# Tuning a minibinder against a Rickettsiales PIN domain-containing protein

Target sequence: MMEDNKNIILDASALIALLGDEKGCEVVEDLLPYAIMSSVNIAEVARFLVSASAMEIDKIQEVIDHLVPSTVPFDNKYAYITANMLSQTKALGLSLGDRACLALAIITGYPVYTADKIWEKLEIENLKVHLIR

Starting binder, 85 residues: MTKLEYAKKLLKRYYPELTPRTINVLAKKVENVLKKHPNFSVKDIVLYMISGGLLRGLTTEEYKERIKEARKKYGGLFSDFEEEE

A model of the two together, with the target as the first chain:
């Protein structure tokens, strides 16, 4: 009895595109009410804001908490699912954060949105990848 | 000016580092709360928001108590802004 819904997964690059007003940001804006993100990807976005702005970490947290309605903690079970993504992603040079995002998409069955074109080369069963630009 | 425009003004003051598009996303959330709880002002909801309060599924009384706390901490922040319409 899982609710039928519009939930989607965002990777870090997609949310950063919104925050930086990059190409595709309007797509991200429309998706935000339905967004689910790994806490690993949240850490990447927070790091971007730390490096790109004068914002203190508590303000960064406020902003991200208001933008992203749902985050998933990176626990031990999730960690091993993420590790199991290596063979399917190693040739593409994806990061731990990218693999955590993809693992979340596999766990949930929701489509993932990214700004990184190399994700179009992924051939993973039951994974739906969309580019924001 | 509309409630949405006023919310953008207050949020831009507190989060000057954010782009206009990001400010608009946040301001729409404020507007949405006010549609459901019209007795609060834009300032009230923005103060709650910047105090770390999430704009999710609260009753009017729950918002009221949390806004009271936010006013104690941030109440002077927008005192130089014009009154909303």
């Amino acid at each position: 009895m899982m609710e039928d819904n519009k939930n989607i997964i965002l990777d870090a690059s997609a949310l950063i595109a919104l925050l930086g007003d990059e190409k595709g940001c309007e797509v991200v804006e429309d998706l935000l009410p339905y967004a689910i993100m790994s806490s690993v990807n949240i850490a990447e976005v927070a790091r971007f804001l730390v490096s790109a702005s004068a914002m203190e970490i508590d303000k960064i947290q406020e902003v991200i908490d208001h933008l992203v309605p749902s985050t998933v903690p990176f626990d031990n079970k999730y960690a091993y699912i993420t590790a199991n993504m290596l063979s399917q992603t190693k040739a593409l040079g994806l990061s731990l954060g990218d693999r955590a995002c993809l693992a979340l998409a596999i766990i949930t069955g929701y489509p993932v949105y990214t700004a990184d074109k190399i994700w179009e080369k992924l051939e993973i069963e039951n994974l739906k990848v969309h580019l924001i630009r | 000016m509309t409630k949405l425009e006023y919310a953008k003004k207050l949020l831009k003051r507190y989060y000057p580092e954010l782009t206009p598009r990001t400010i608009n996303v946040l301001a729409k959330k404020v507007e949405n709360v006010l549609k459901k709880h019209p007795n609060f002002s834009v300032k009230d909801i923005v103060l709650y928001m910047i105090s770390g309060g999430l704009l999710r599924g609260l009753t009017t009384e729950e918002y009221k108590e949390r806004i009271k706390e936010a006013r104690k901490k941030y109440g002077g922040l927008f005192s130089d802004f014009e009154e909303e319409e």

The site on the target is mostly helical. It combines hydrophobic residues (Leu18, Leu19, Leu32, Met55, Val63, Leu67) with acidic ones (Asp21, Glu26, Glu29, Glu62, Asp65), alongside Lys59 and His66.

All structures and outcomes here are computed predictions, untested by experiment. Each trial mutates the working design, the best binder so far, and is compared with it.

## Trial 1

Could E17Y, L26V, L54F and R56A tighten the binder's hold? No, the predicted hold is far looser.

The original residues touch target Ser53, Met55, Leu67, Asp65 and Pro69. The variant cannot be placed reliably on the target, so the cause is unclear.

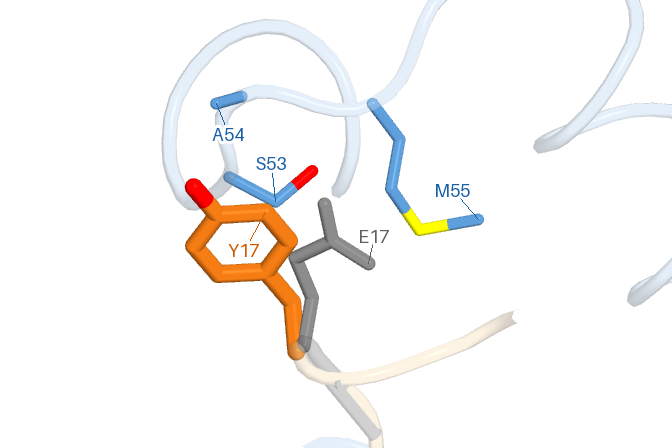
E17Y near target Ser53, Ala54 and Met55, with the old side chain gray, the new one orange and target residues blue. Here and below, any dashes link polar atoms that lie close in one sampled model; the text goes by what most predictions agree on, which may be fewer bonds.

## Trial 2

How do E17D, R21K, K28R and L54K change binding? They leave predicted binding about as it is, and are not kept.

Binder Lys21 forms a salt bridge with target Glu26, replacing arginine's bridges to Asp21 and Glu29, while binder Arg28 still pairs with Glu29. Binder Asp17 adds a hydrogen bond to the target's Ala54 backbone, but binder Lys54 loses contact with Asp65. Gains and losses may cancel.

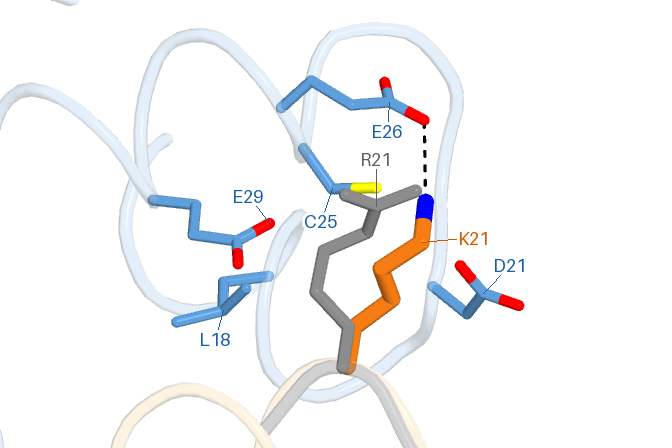
R21K beside target Asp21, Glu26 and Glu29.

## Trial 3

How does the Y14Q, K28N, M49E and I50H variant compare in affinity? It is predicted to fall short of the working design.

Binder Gln14 keeps a backbone hydrogen bond to target Lys59 but no longer rests against it, and neutral Asn28 gives up the salt bridge to target Glu29. A new bridge from binder Glu17 to Lys59 apparently cannot compensate.

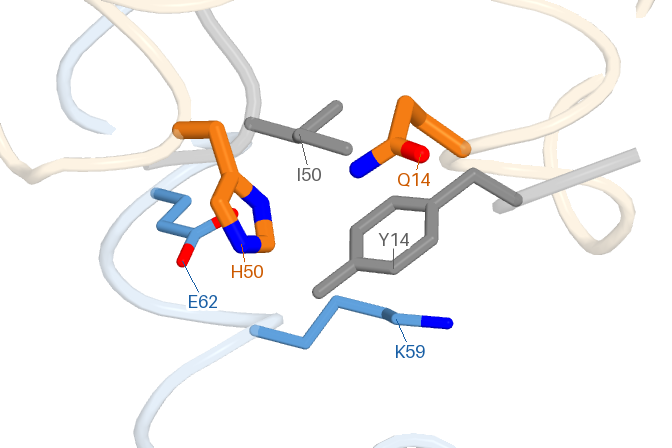
Y14Q and I50H with target Lys59 and Glu62.

## Trial 4

What are Y14W and E17Q likely to do to binding? They are predicted to enhance it, and both enter the working design.

Binder Trp14 keeps tyrosine's contacts with target Lys59 and adds a hydrogen bond to Glu62, whose carboxylate suits the indole NH. Binder Gln17 still touches target Ser53 and Met55, and binder Leu18 now reaches Met55, though contacts with target Asp21 and Leu32 lapse. The new bond plausibly helps, but neither mutation is tested alone.

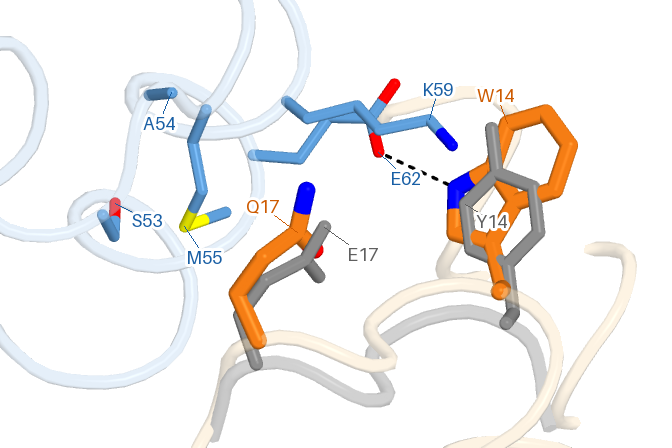
Y14W and E17Q with target Ser53, Met55, Lys59 and Glu62.

## Trial 5

Could W14F, Q17N, T22I and R66K give a tighter hold? No, the modelled hold is looser.

Binder Phe14 loses tryptophan's contacts, the shorter Asn17 only grazes the target, and Lys28 loses its salt bridge. These losses seem to outweigh binder Ile22 settling against target Leu18, Leu19 and Leu67.

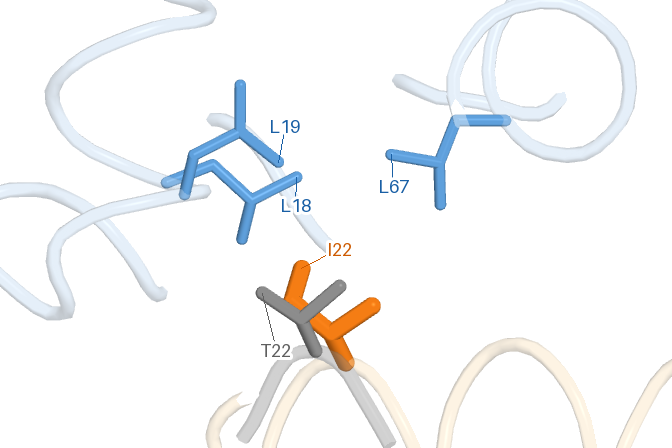
T22I with target Leu18, Leu19 and Leu67.

## Trial 6

How do L18F, T19Y, T22Y and R56F affect binding? They severely erode predicted binding.

Binder Leu18 ordinarily lies against target Met55 and Val63, while the other three positions make only glancing contact. Four new aromatic rings may crowd the interface, but no dependable arrangement emerges to confirm this.

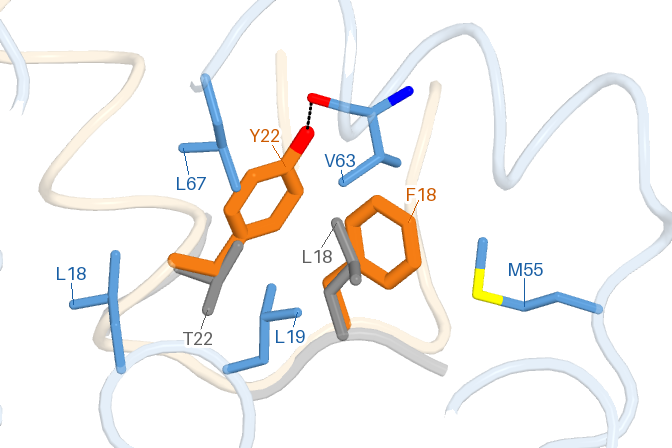
T22Y and L18F near target Leu18, Leu19, Met55, Val63 and Leu67.

## Trial 7

How does the T22V, V25I and I50V variant compare with the working design? It outperforms it in predicted affinity, and all three mutations are kept.

Binder Val22 replaces threonine's hydroxyl with a methyl and nestles against target Leu19 and Leu67. The larger Ile25 adds contacts with target Leu18 and Leu32, while binder position 50 stays marginal. Better coverage of these leucines probably outweighs losing the binder's Lys28 salt bridge and Leu26 contact.

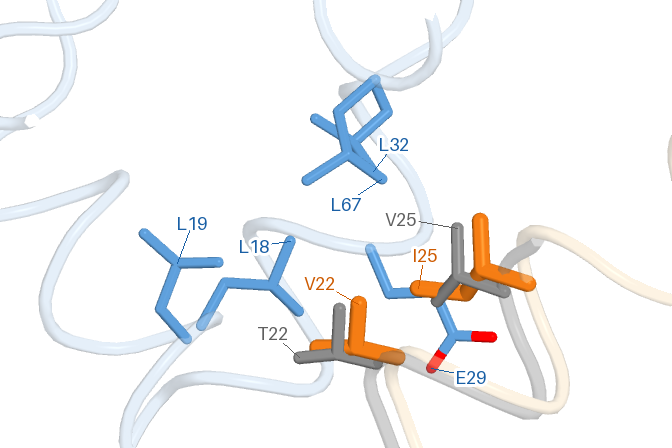
V25I and T22V with target Leu18, Leu19, Leu32 and Leu67.

## Trial 8

What are W14E, Y15Q, Q17Y and K29N likely to do to binding? They are expected to diminish it.

Binder Glu14 gains a salt bridge to target Lys59, but positions 14 and 15 both lose their hydrogen bonds to target Glu62, and Gln15 no longer touches target Val63. A charge pair seems a poor trade for the two aromatic side chains.

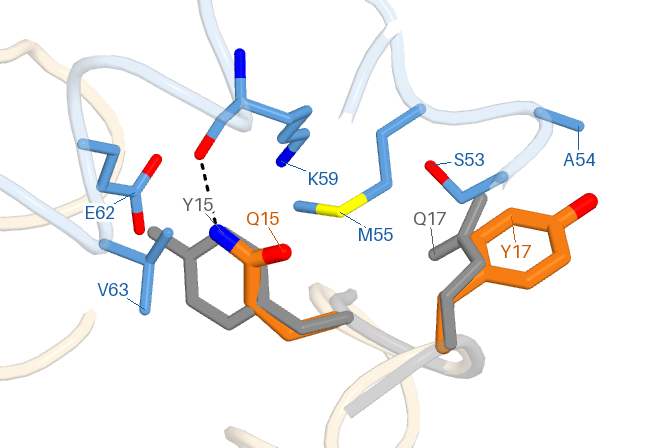
Y15Q and Q17Y with target Met55, Lys59, Glu62 and Val63.

## Trial 9

Could T19M and M49N tighten the hold? No, the computed hold is looser.

Binder Met19 reaches target Gly20, and binder Asn49 hydrogen-bonds to target His66. However, the backbone of binder Gly53 loses its own bond to His66, which may matter more.

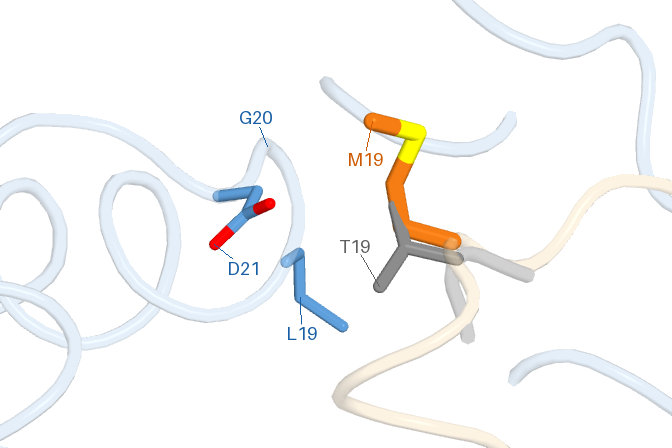
T19M near target Leu19, Gly20 and Asp21.

## Trial 10

How do N39S, L58Y, L77V and E85N change binding? They boost predicted binding, and all four join the working design.

None of these binder positions touches the target consistently, before or after, so contacts do not explain the gain.

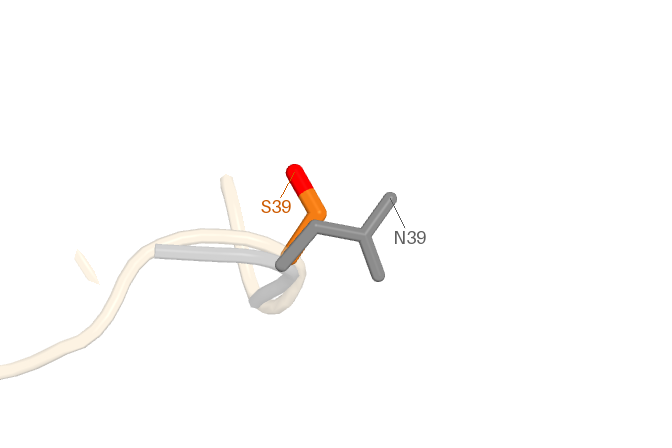
N39S, with no target residue close enough to draw.

## Trial 11

How does the W14S and Q17M variant compare in affinity? It is predicted to fall short of the working design.

Binder Met17 preserves the contacts with target Ser53 and Met55, but little Ser14 loses target Lys59 and Glu62, the likelier cause. Binder Lys29 and Gly53 also lose their hydrogen bonds to target His66.

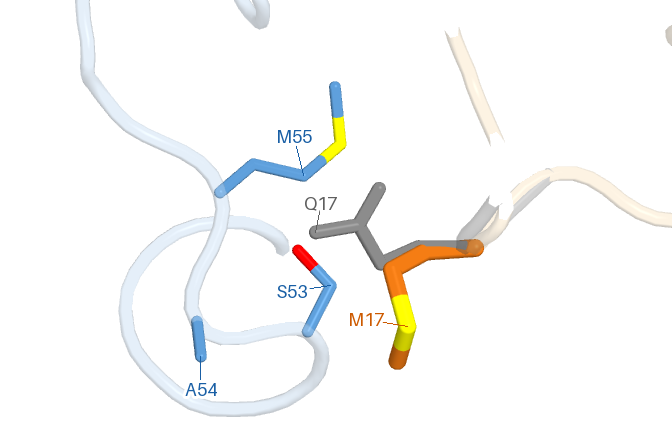
Q17M with target Ser53, Ala54 and Met55.

## Trial 12

What are W14F, Y15W and R21I likely to do to binding? They are predicted to diminish it greatly.

Both hydrogen bonds to target Glu62 disappear, although binder positions 14 and 15 remain aromatic. Binder Ile21 still touches target Asp21 and Glu29 but cannot form salt bridges, suggesting that filling this space is not enough.

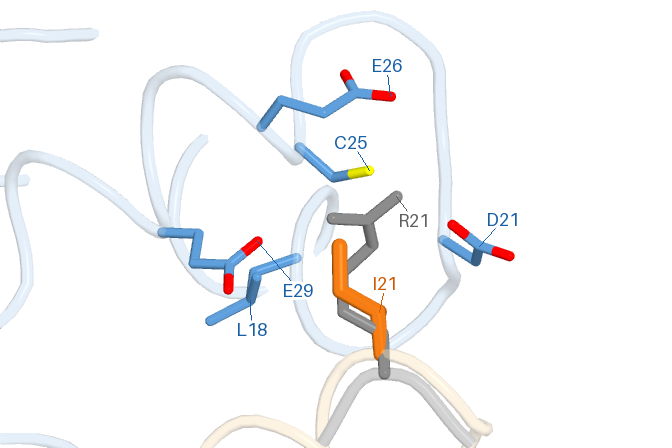
R21I with target Leu18, Asp21, Cys25 and Glu29.

## Trial 13

Could Q17I, L18A and G52S give a tighter hold? No, the predicted hold is much looser.

Alanine removes most of the binder side chain that covers target Met55 and Val63, and replacing glycine may strain a binder loop. Both explanations are tentative, as the variant's placement is uncertain.

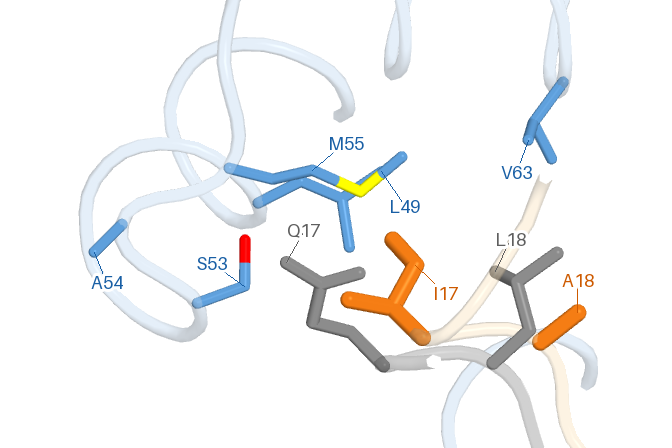
Q17I and L18A near target Ser53, Met55 and Val63.

## Trial 14

How do W14F, Q17N and D80E alter binding? They sharply erode modelled binding.

Binder Phe14 leans on target Lys59 but has no side-chain donor for Glu62, and binder Tyr15 fits less closely against Glu62. Binder Asn17 trades glutamine's contacts for a hydrogen bond to the target's Ser53 backbone. Binder position 80 makes no lasting contact, so the other two mutations are likelier causes.

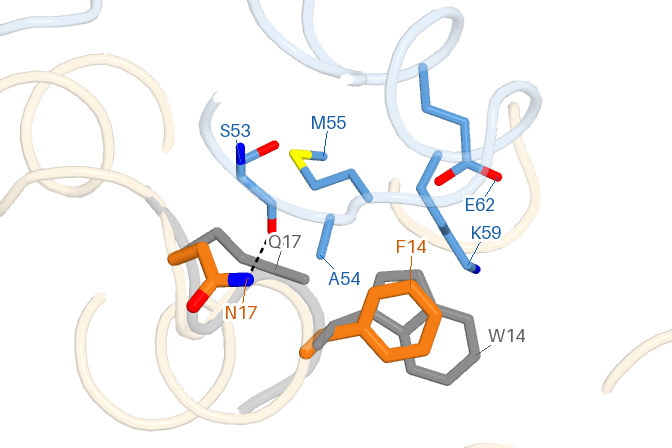
Q17N and W14F with target Ser53, Met55, Lys59 and Glu62.

## Trial 15

How does the W14N, Q17I and R21M variant compare with the working design? Its predicted affinity falls far short.

Binder Asn14 hydrogen-bonds to target Lys59 but loses Glu62, while Ile17 keeps its neighbours. Uncharged binder Met21 retains only target Cys25, and losing the salt bridges probably adds to the damage.

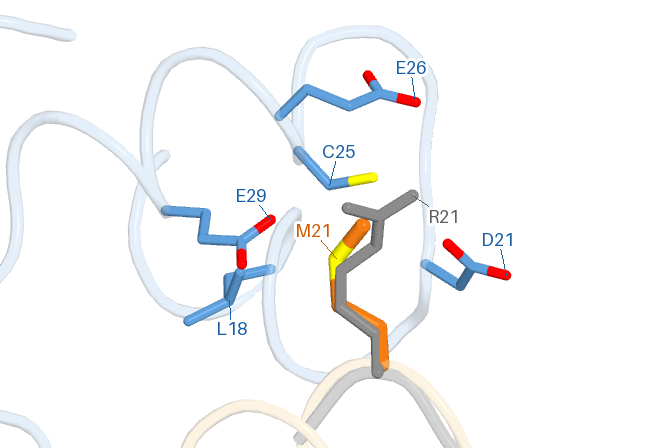
R21M with target Asp21, Cys25 and Glu29.

## Trial 16

What are Y15M, R21N, L26A and L55R likely to do to binding? They are expected to diminish it severely.

They remove the binder hydroxyl that bonds to target Glu62 and the charge that pairs with target Asp21 and Glu29. Either loss could matter, but the modelled complex is too uncertain to show new contacts.

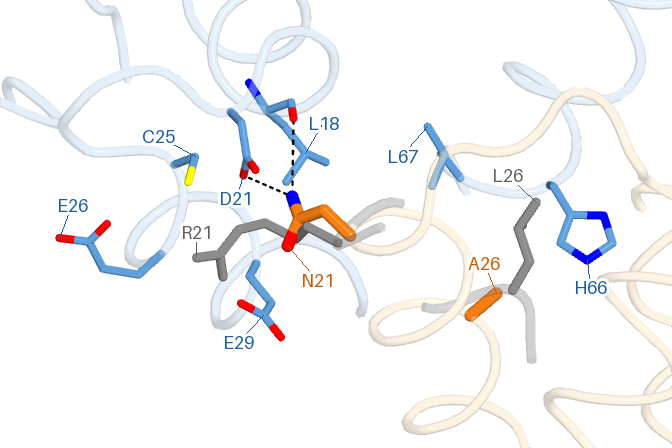
R21N and L26A near target Asp21, Glu29, His66 and Leu67.

## Trial 17

Could W14F, Y15F and I25V tighten the hold? No, the computed hold is far looser.

Binder Phe15 still touches target Lys59 and Val63, but neither phenylalanine ring can hydrogen-bond to Glu62. Binder Val25 loses target Leu18 and Leu32 while meeting Leu67. Even conservative mutations can remove the atoms that appear to matter.

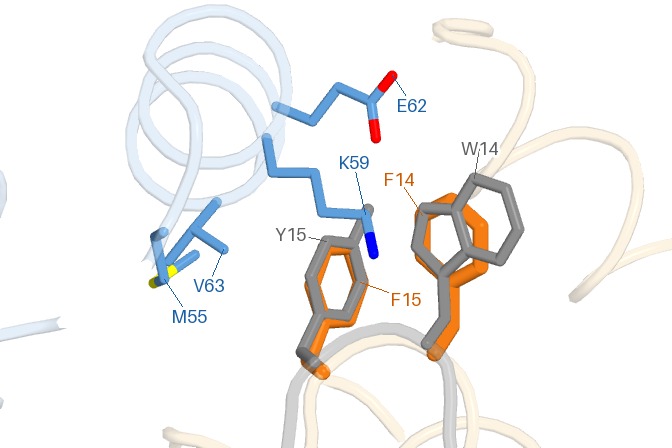
Y15F and W14F with target Lys59, Glu62 and Val63.

## Trial 18

How do L26W and M49F change binding? They greatly erode predicted binding.

Binder Trp26 spreads over target Val63, His66 and Leu67, and binder Phe49 adds a backbone hydrogen bond to His66. Yet binder Tyr15, Val22 and Ile25 lose close packing with target Glu62, Leu67 and Leu32, respectively. The added bulk may wedge the surfaces apart.

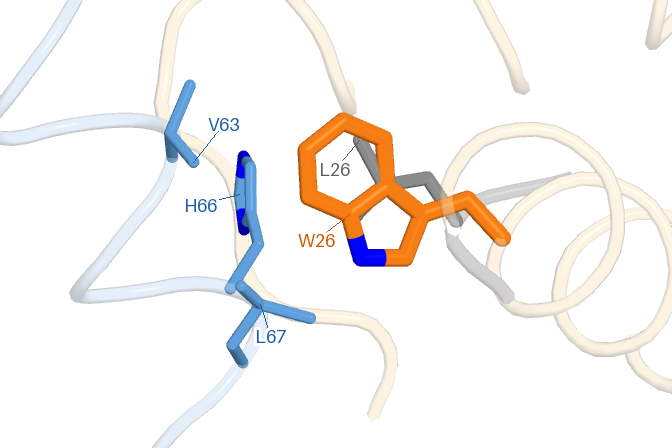
L26W with target Val63, His66 and Leu67.

## What this target wants from a binder

The best design comes from trial 10 and is predicted to bind far better than the start. It carries Y14W, E17Q, T22V, V25I, N39S, I50V, L58Y, L77V and E85N.

Final sequence: MTKLEYAKKLLKRWYPQLTPRVINILAKKVENVLKKHPSFSVKDIVLYMVSGGLLRGYTTEEYKERIKEARKKYGGVFSDFEEEN

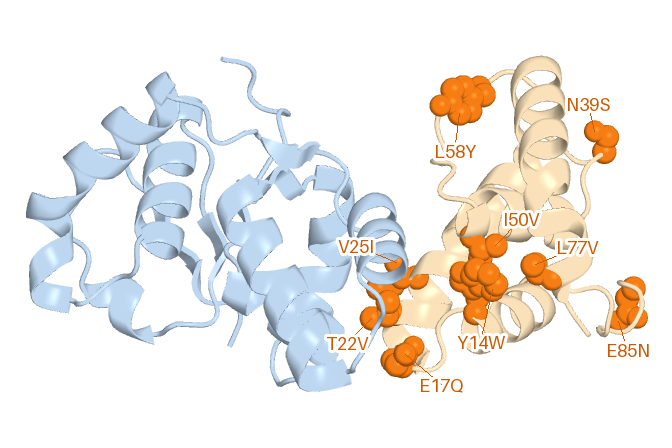
The final complex, with the target pale blue, the binder pale orange and side chains that differ from the start as orange spheres.

Because mutations come in groups, individual roles are inferred. The predictions favor aromatic hydrogen-bond donors at binder positions 14 and 15, where tryptophan and tyrosine lie against target Lys59 and bond to Glu62. They also favor a positive charge at binder position 21, facing the target's acidic patch: arginine, or possibly lysine.

Medium-sized hydrophobic residues suit binder positions 18, 22 and 25. Leucine covers target Met55 and Val63, while valine and isoleucine cover the target's leucines. Binder Gln17 meets target Ser53 and Met55, binder Lys29, Met49 and Gly53 engage target His66, and binder Leu54 touches target Asp65.

The predictions disfavor removing the donors at binder positions 14 and 15, neutralizing position 21, or crowding positions 18, 22 and 26 with aromatic rings.